The target is the GH25 family lysozyme from Lactococcus lactis.

Target sequence: VPSDFVFIKATEGTKYINPTWREQADQVTQANKLLGFYHFASTGNPIAEADFFISVVKDYIGKAVLVLDFEAGAINAWGNIGARQFLNRVKEKTGINPMIYMSAEVTR

Starting minibinder sequence: RRRLRLRRRKMILSAYKDGRPAMVPADDPEAEAAAREILDPDELAEADSLTARLLRAAGIPVGPEPIEVSFLVVEDED

All structures and binding outcomes were computed predictions, and none was measured.

## Round 1

E43Y was predicted to be neutral relative to the starting design, which remained the current lead. Binder E43, in a loop, had formed a salt bridge with target K91, whereas the tyrosine found no stable partner. The salt bridge may have been dispensable, or offset by new packing of binder P25 and A35 against target Y101 and M102, respectively.

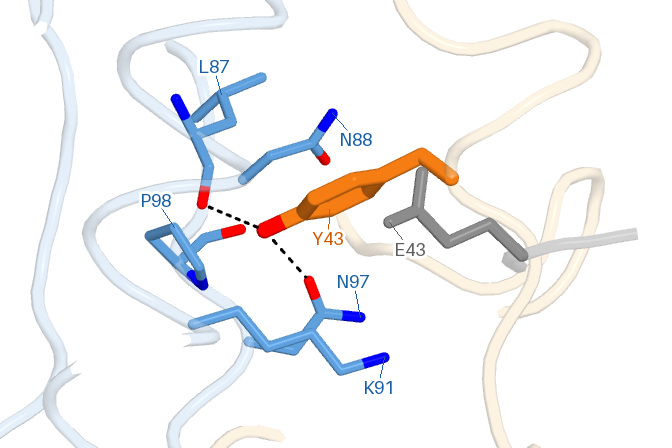
E43Y near target K91 and N97, with the old binder superimposed on the new pose (old side chain gray, new orange, target residues blue). Throughout, dashed lines are the polar contacts of just the one model drawn; the text goes by what most predictions agree on, which may be fewer bonds.

## Round 2

L54F/V74A was predicted to strengthen binding and became the current lead. In the binder's second helix, L54 had contacted target A64 and V65; phenylalanine also reached F5, G62 and K63, suggesting that the larger ring covered this largely nonpolar patch better. In the binder's third strand, A74 kept the backbone hydrogen bonding to target F7 and the packing against I8, but lost the valine's contact with Q24. Neither edit was tested alone.

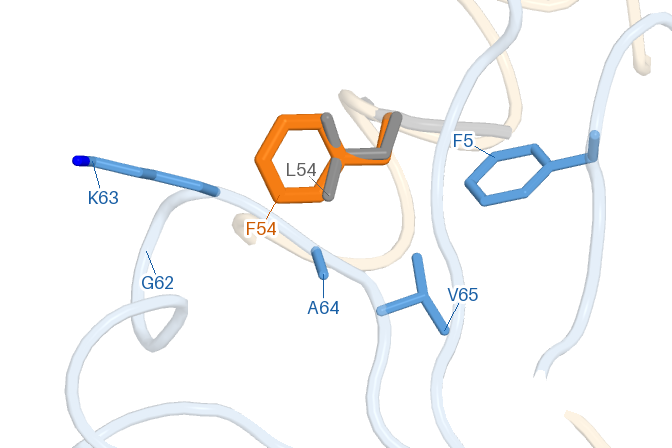
L54F with target F5, G62, K63, A64 and V65.

## Round 3

R2A left predicted binding essentially unchanged and was not kept. In the binder's N-terminal loop, alanine retained the backbone hydrogen bond to target Q27, added one to E23 and rested against T20. The arginine side chain therefore appeared unnecessary, although the added contacts brought no clear advantage.

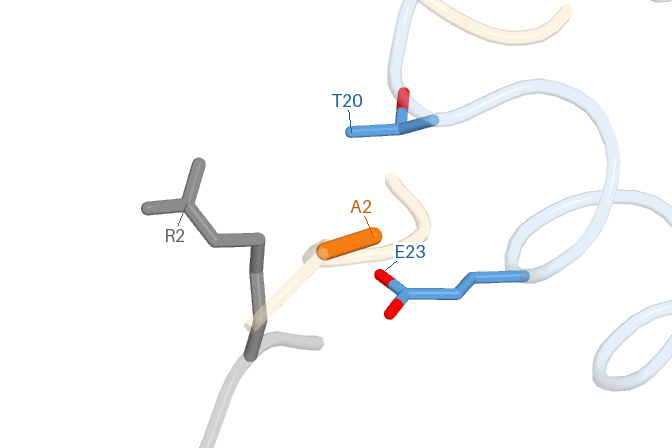
R2A near target T20 and E23, with the old binder superimposed on the new pose.

## Round 4

E43Q was predicted to be neutral and was set aside. Binder E43 no longer had a persistent target contact in the current lead, and glutamine made none either. Together with round 1, this suggested that the position did not need a negative charge.

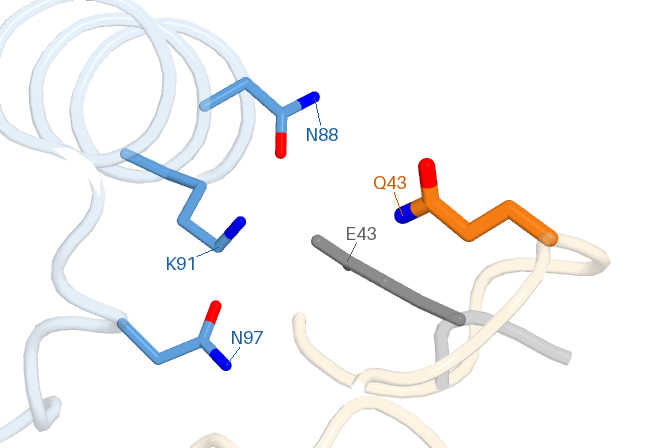
E43Q near target N88, K91 and N97.

## Round 5

A22E/A74V was predicted to be strongly deleterious and was rejected. In the current lead, binder A22 in the second strand grazed target I100, while binder A74 paired with target F7 and contacted I8. The variant could not be placed reliably on the target, so its contacts could not be read. Because the starting design had accommodated V74, the likelier cause was a charged glutamate beside hydrophobic target I100, though that edit was not isolated.

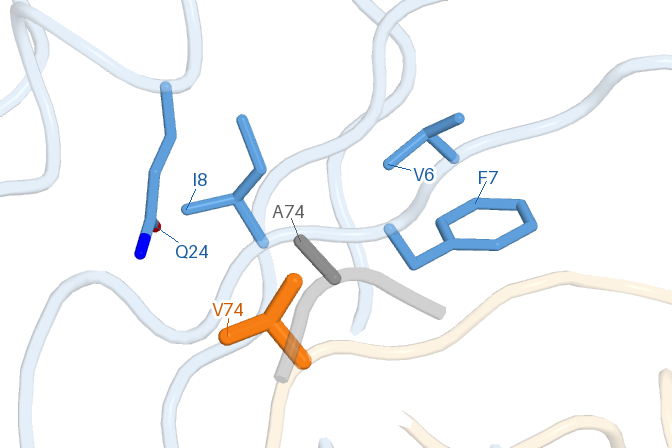
A74V with target V6, F7, I8 and Q24.

## Round 6

D42L/E75D outperformed the current lead in silico and replaced it. Binder D42, in the loop after the first helix, had lacked a stable partner. Leucine packed against target R84, as did neighboring binder P41, plausibly using the nonpolar stem of the arginine. At binder loop position 75, aspartate preserved the glutamate's backbone hydrogen bond to target Q24. Elsewhere, binder R9 gained a hydrogen bond to target Y101, and binder R20 lost contact with target L87. The benefit could not be assigned to either edit alone.

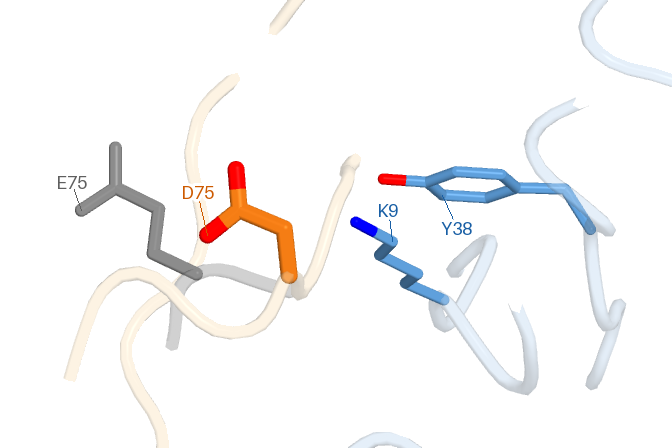
E75D near target K9 and Y38.

## Round 7

E37D/V69M was predicted to bind about as tightly as the current lead and was not adopted. In the binder's first helix, aspartate maintained the backbone hydrogen bond that E37 had made to target R84. In the third strand, binder V69 had only brushed target V1 and S3, and methionine had no lasting contact. Binder D28 lost its hydrogen bond to target A104 without an evident net cost.

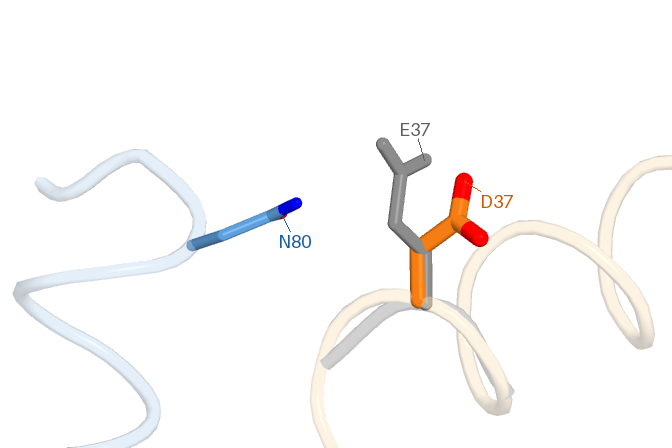
E37D near target N80.

## Round 8

G19T had no appreciable predicted effect and was not carried forward. Glycine and threonine at this binder loop position both made only glancing contact with target N97, so the added hydroxyl and methyl groups apparently found little to engage.

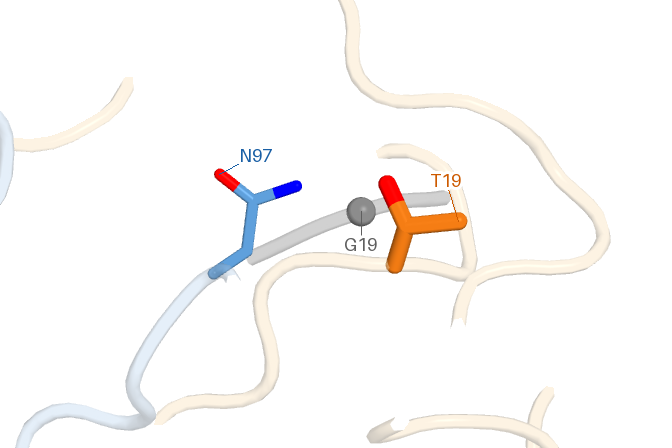
G19T beside target N97.

## Round 9

P21Y was predicted to be beneficial, giving a new current lead. Both residues, in the binder's second strand, packed against target M99 and formed backbone hydrogen bonding with I100. Binder L55 lost its contact with target M99, and the contacts alone did not explain the gain. Proline lacks an amide hydrogen and fits poorly in many strands, so tyrosine may have favored the conformation needed for pairing.

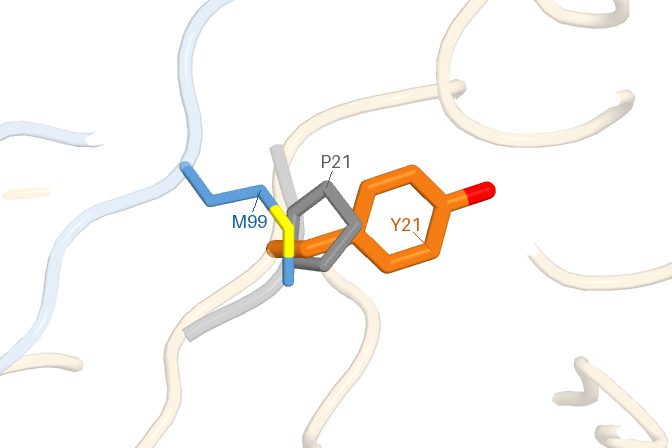
P21Y beside target M99.

## Round 10

R8Q/L72M was predicted to weaken binding and was discarded. Neither arginine nor glutamine at position 8, in the binder's first strand, held a steady target contact in this comparison. In the third strand, binder M72 kept the backbone pairing with target F5 and F7 and the packing on V6, but lost the leucine's contact with K33. Branched leucine may have fitted better, although losing the positive charge of binder R8, which had paired with target D4 in the starting design, could also have contributed.

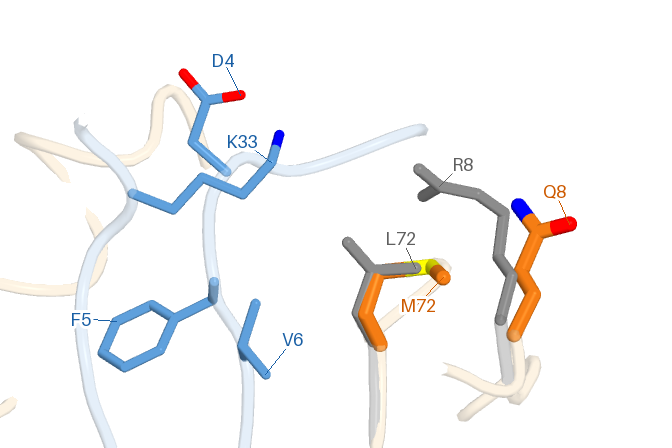
R8Q/L72M with target D4, F5, V6 and K33.

## Round 11

A57M performed on a par with the current lead in silico and was not retained. In the binder's second helix, methionine turned the alanine's marginal contact with target L34 into direct packing. The flexible side chain suited this hydrophobic neighbor, but apparently added too little to matter.

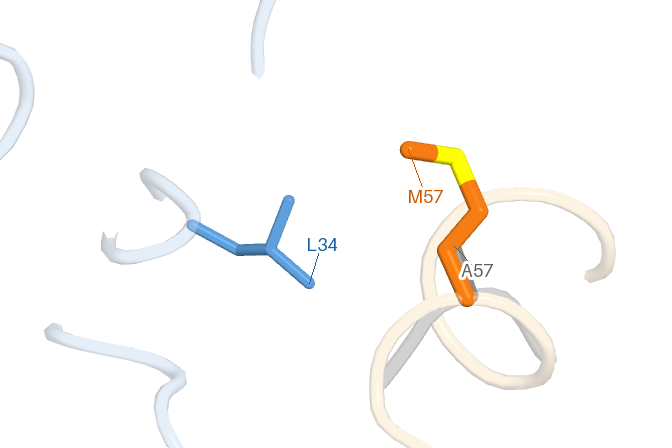
A57M beside target L34.

## Round 12

D78E was predicted to be neutral, leaving the current lead in place. Neither acidic residue at the binder's C-terminus engaged the target consistently. Nearby, binder E77 gained contact with target T20, while binder A74 and D75 lost hydrogen bonds to target K9 and Y38, respectively, with no clear net effect.

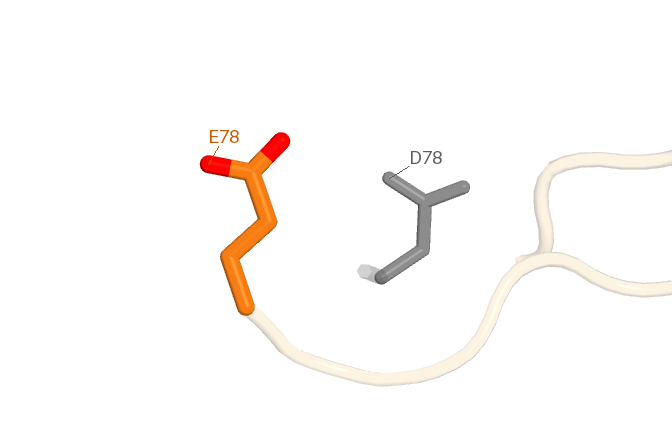
D78E, with the old binder superimposed on the new pose and no target residue close enough to be drawn.

## Round 13

A45M made little difference to predicted binding and was dropped. In the loop preceding the binder's second helix, alanine had skimmed target N97, and methionine skimmed K91 instead. The longer side chain seemed to find no pocket among these polar residues.

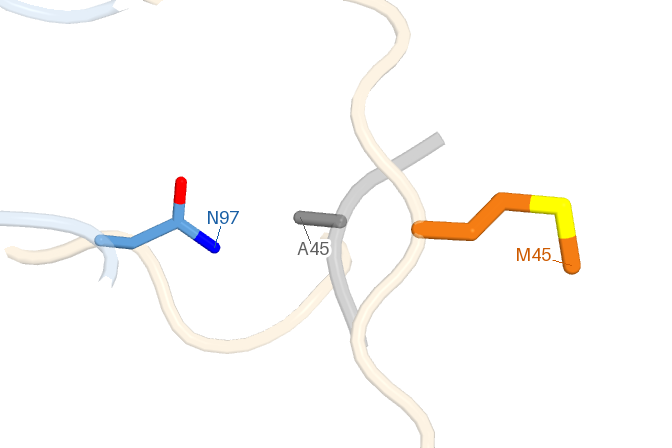
A45M near target N97.

## Round 14

P41E was predicted to be neutral and was not kept. Glutamate in this binder loop retained the proline's packing against target R84 and added a salt bridge to it. The charges were complementary, but the cost of shedding water, or of losing proline's rigidity, may have canceled the gain.

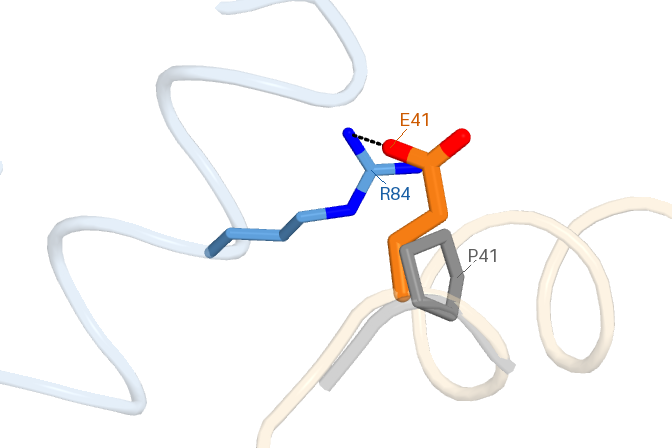
P41E beside target R84.

## Round 15

G19A underperformed the current lead in silico and was rejected. Like glycine, alanine in this binder loop barely reached target N97. Elsewhere, binder A35 lost its packing on target M102, and the hydrogen bonds from binder A74 and D75 to target K9 and Y38 disappeared. These losses had also occurred in neutral rounds, and the larger threonine had been tolerated here, so neither contacts nor side-chain size explained the result.

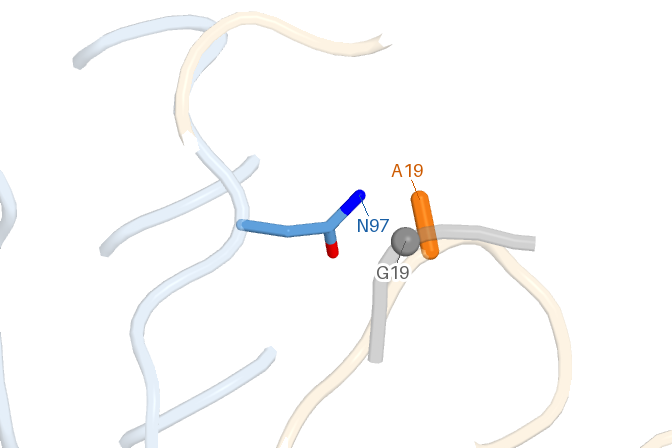
G19A beside target N97.

## Round 16

E37Y was predicted to bind more weakly than the current lead and was not adopted. The backbone hydrogen bond from this position in the binder's first helix to target R84 was lost, and tyrosine only grazed target N80 and R84. Binder A35 also lost contact with target M102. Since aspartate had preserved the hydrogen bond, the bulky, uncharged ring may have disturbed how the helix sat against the arginine.

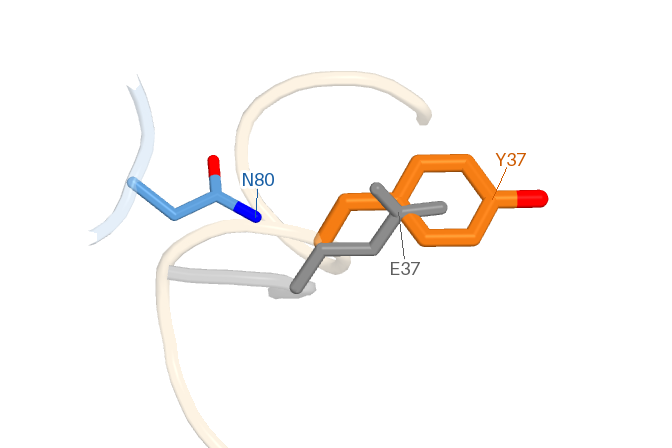
E37Y near target N80.

## Round 17

A22V was predicted to strengthen binding greatly and became the current lead. Like alanine, valine in the binder's second strand made only slight contact with target I100. Binder L50 gained packing on target V65, while binder T51 lost its hydrogen bond to target N97. These small shifts did not account for so large a gain. Valine's preference for strands may have stabilized the segment that pairs with the target, and a nonpolar preference here would also fit the outcome with glutamate in round 5.

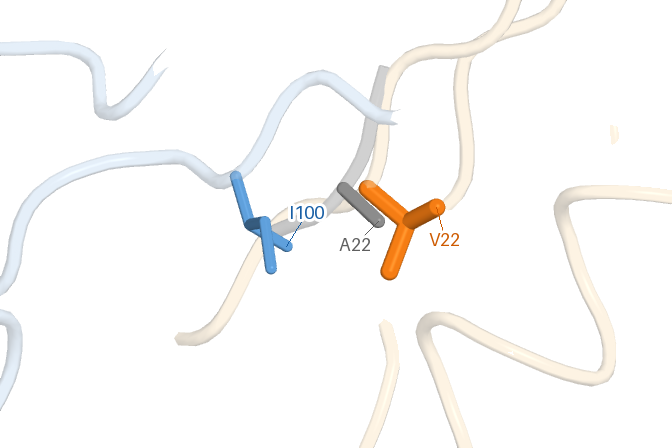
A22V beside target I100.

## Final design

The best design carried P21Y/A22V/D42L/L54F/V74A/E75D. It far outperformed the starting design in silico, and its interface was predicted with confidence.

Final minibinder sequence: RRRLRLRRRKMILSAYKDGRYVMVPADDPEAEAAAREILDPLELAEADSLTARFLRAAGIPVGPEPIEVSFLVADDED

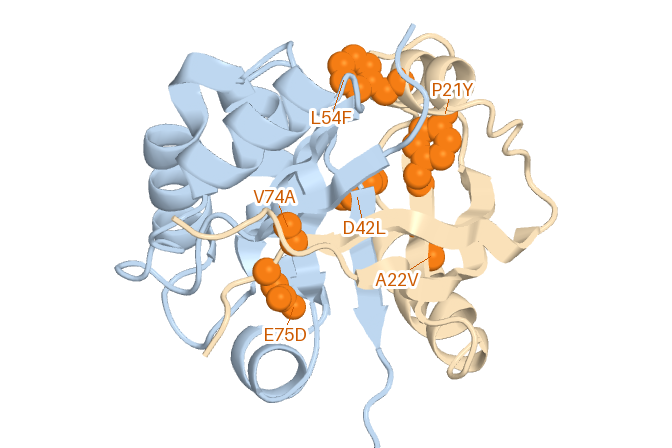
The final complex, with the target pale blue, the binder pale orange and side chains that differ from the start shown as orange spheres.

## What the predictions favor

The predictions favored backbone pairing with two target strands. Binder Y21 and M23 paired with target I100 and M102, while binder L72 and A74 paired with target F5, F7 and K9. Strand-forming residues were preferred in the former segment, notably tyrosine at 21 and valine at 22. Leucine at 72 and alanine at 74 were retained, although neither was tested in isolation.

Hydrophobic side chains supplied most of the packing. Binder M23 contacted target F7, V67, M99 and Y101; binder I38 contacted target F70, N80, A83, I100 and M102; and binder F71 covered target F5 and F7. These positions were never varied, so their importance was inferred from structure alone. The improved designs also placed an aromatic ring at binder 54, over target F5 and K63 to V65, and leucine at binder 42 against target R84. An acidic residue at binder 37 preserved the backbone hydrogen bond to that arginine.

The predictions argued against tyrosine at binder 37, alanine at 19, the R8Q/L72M combination and, probably, a negative charge at 22. Edits at binder positions 2, 41, 43, 45, 57 and 78 offered no clear predicted benefit, even when they added a salt bridge or a hydrophobic contact.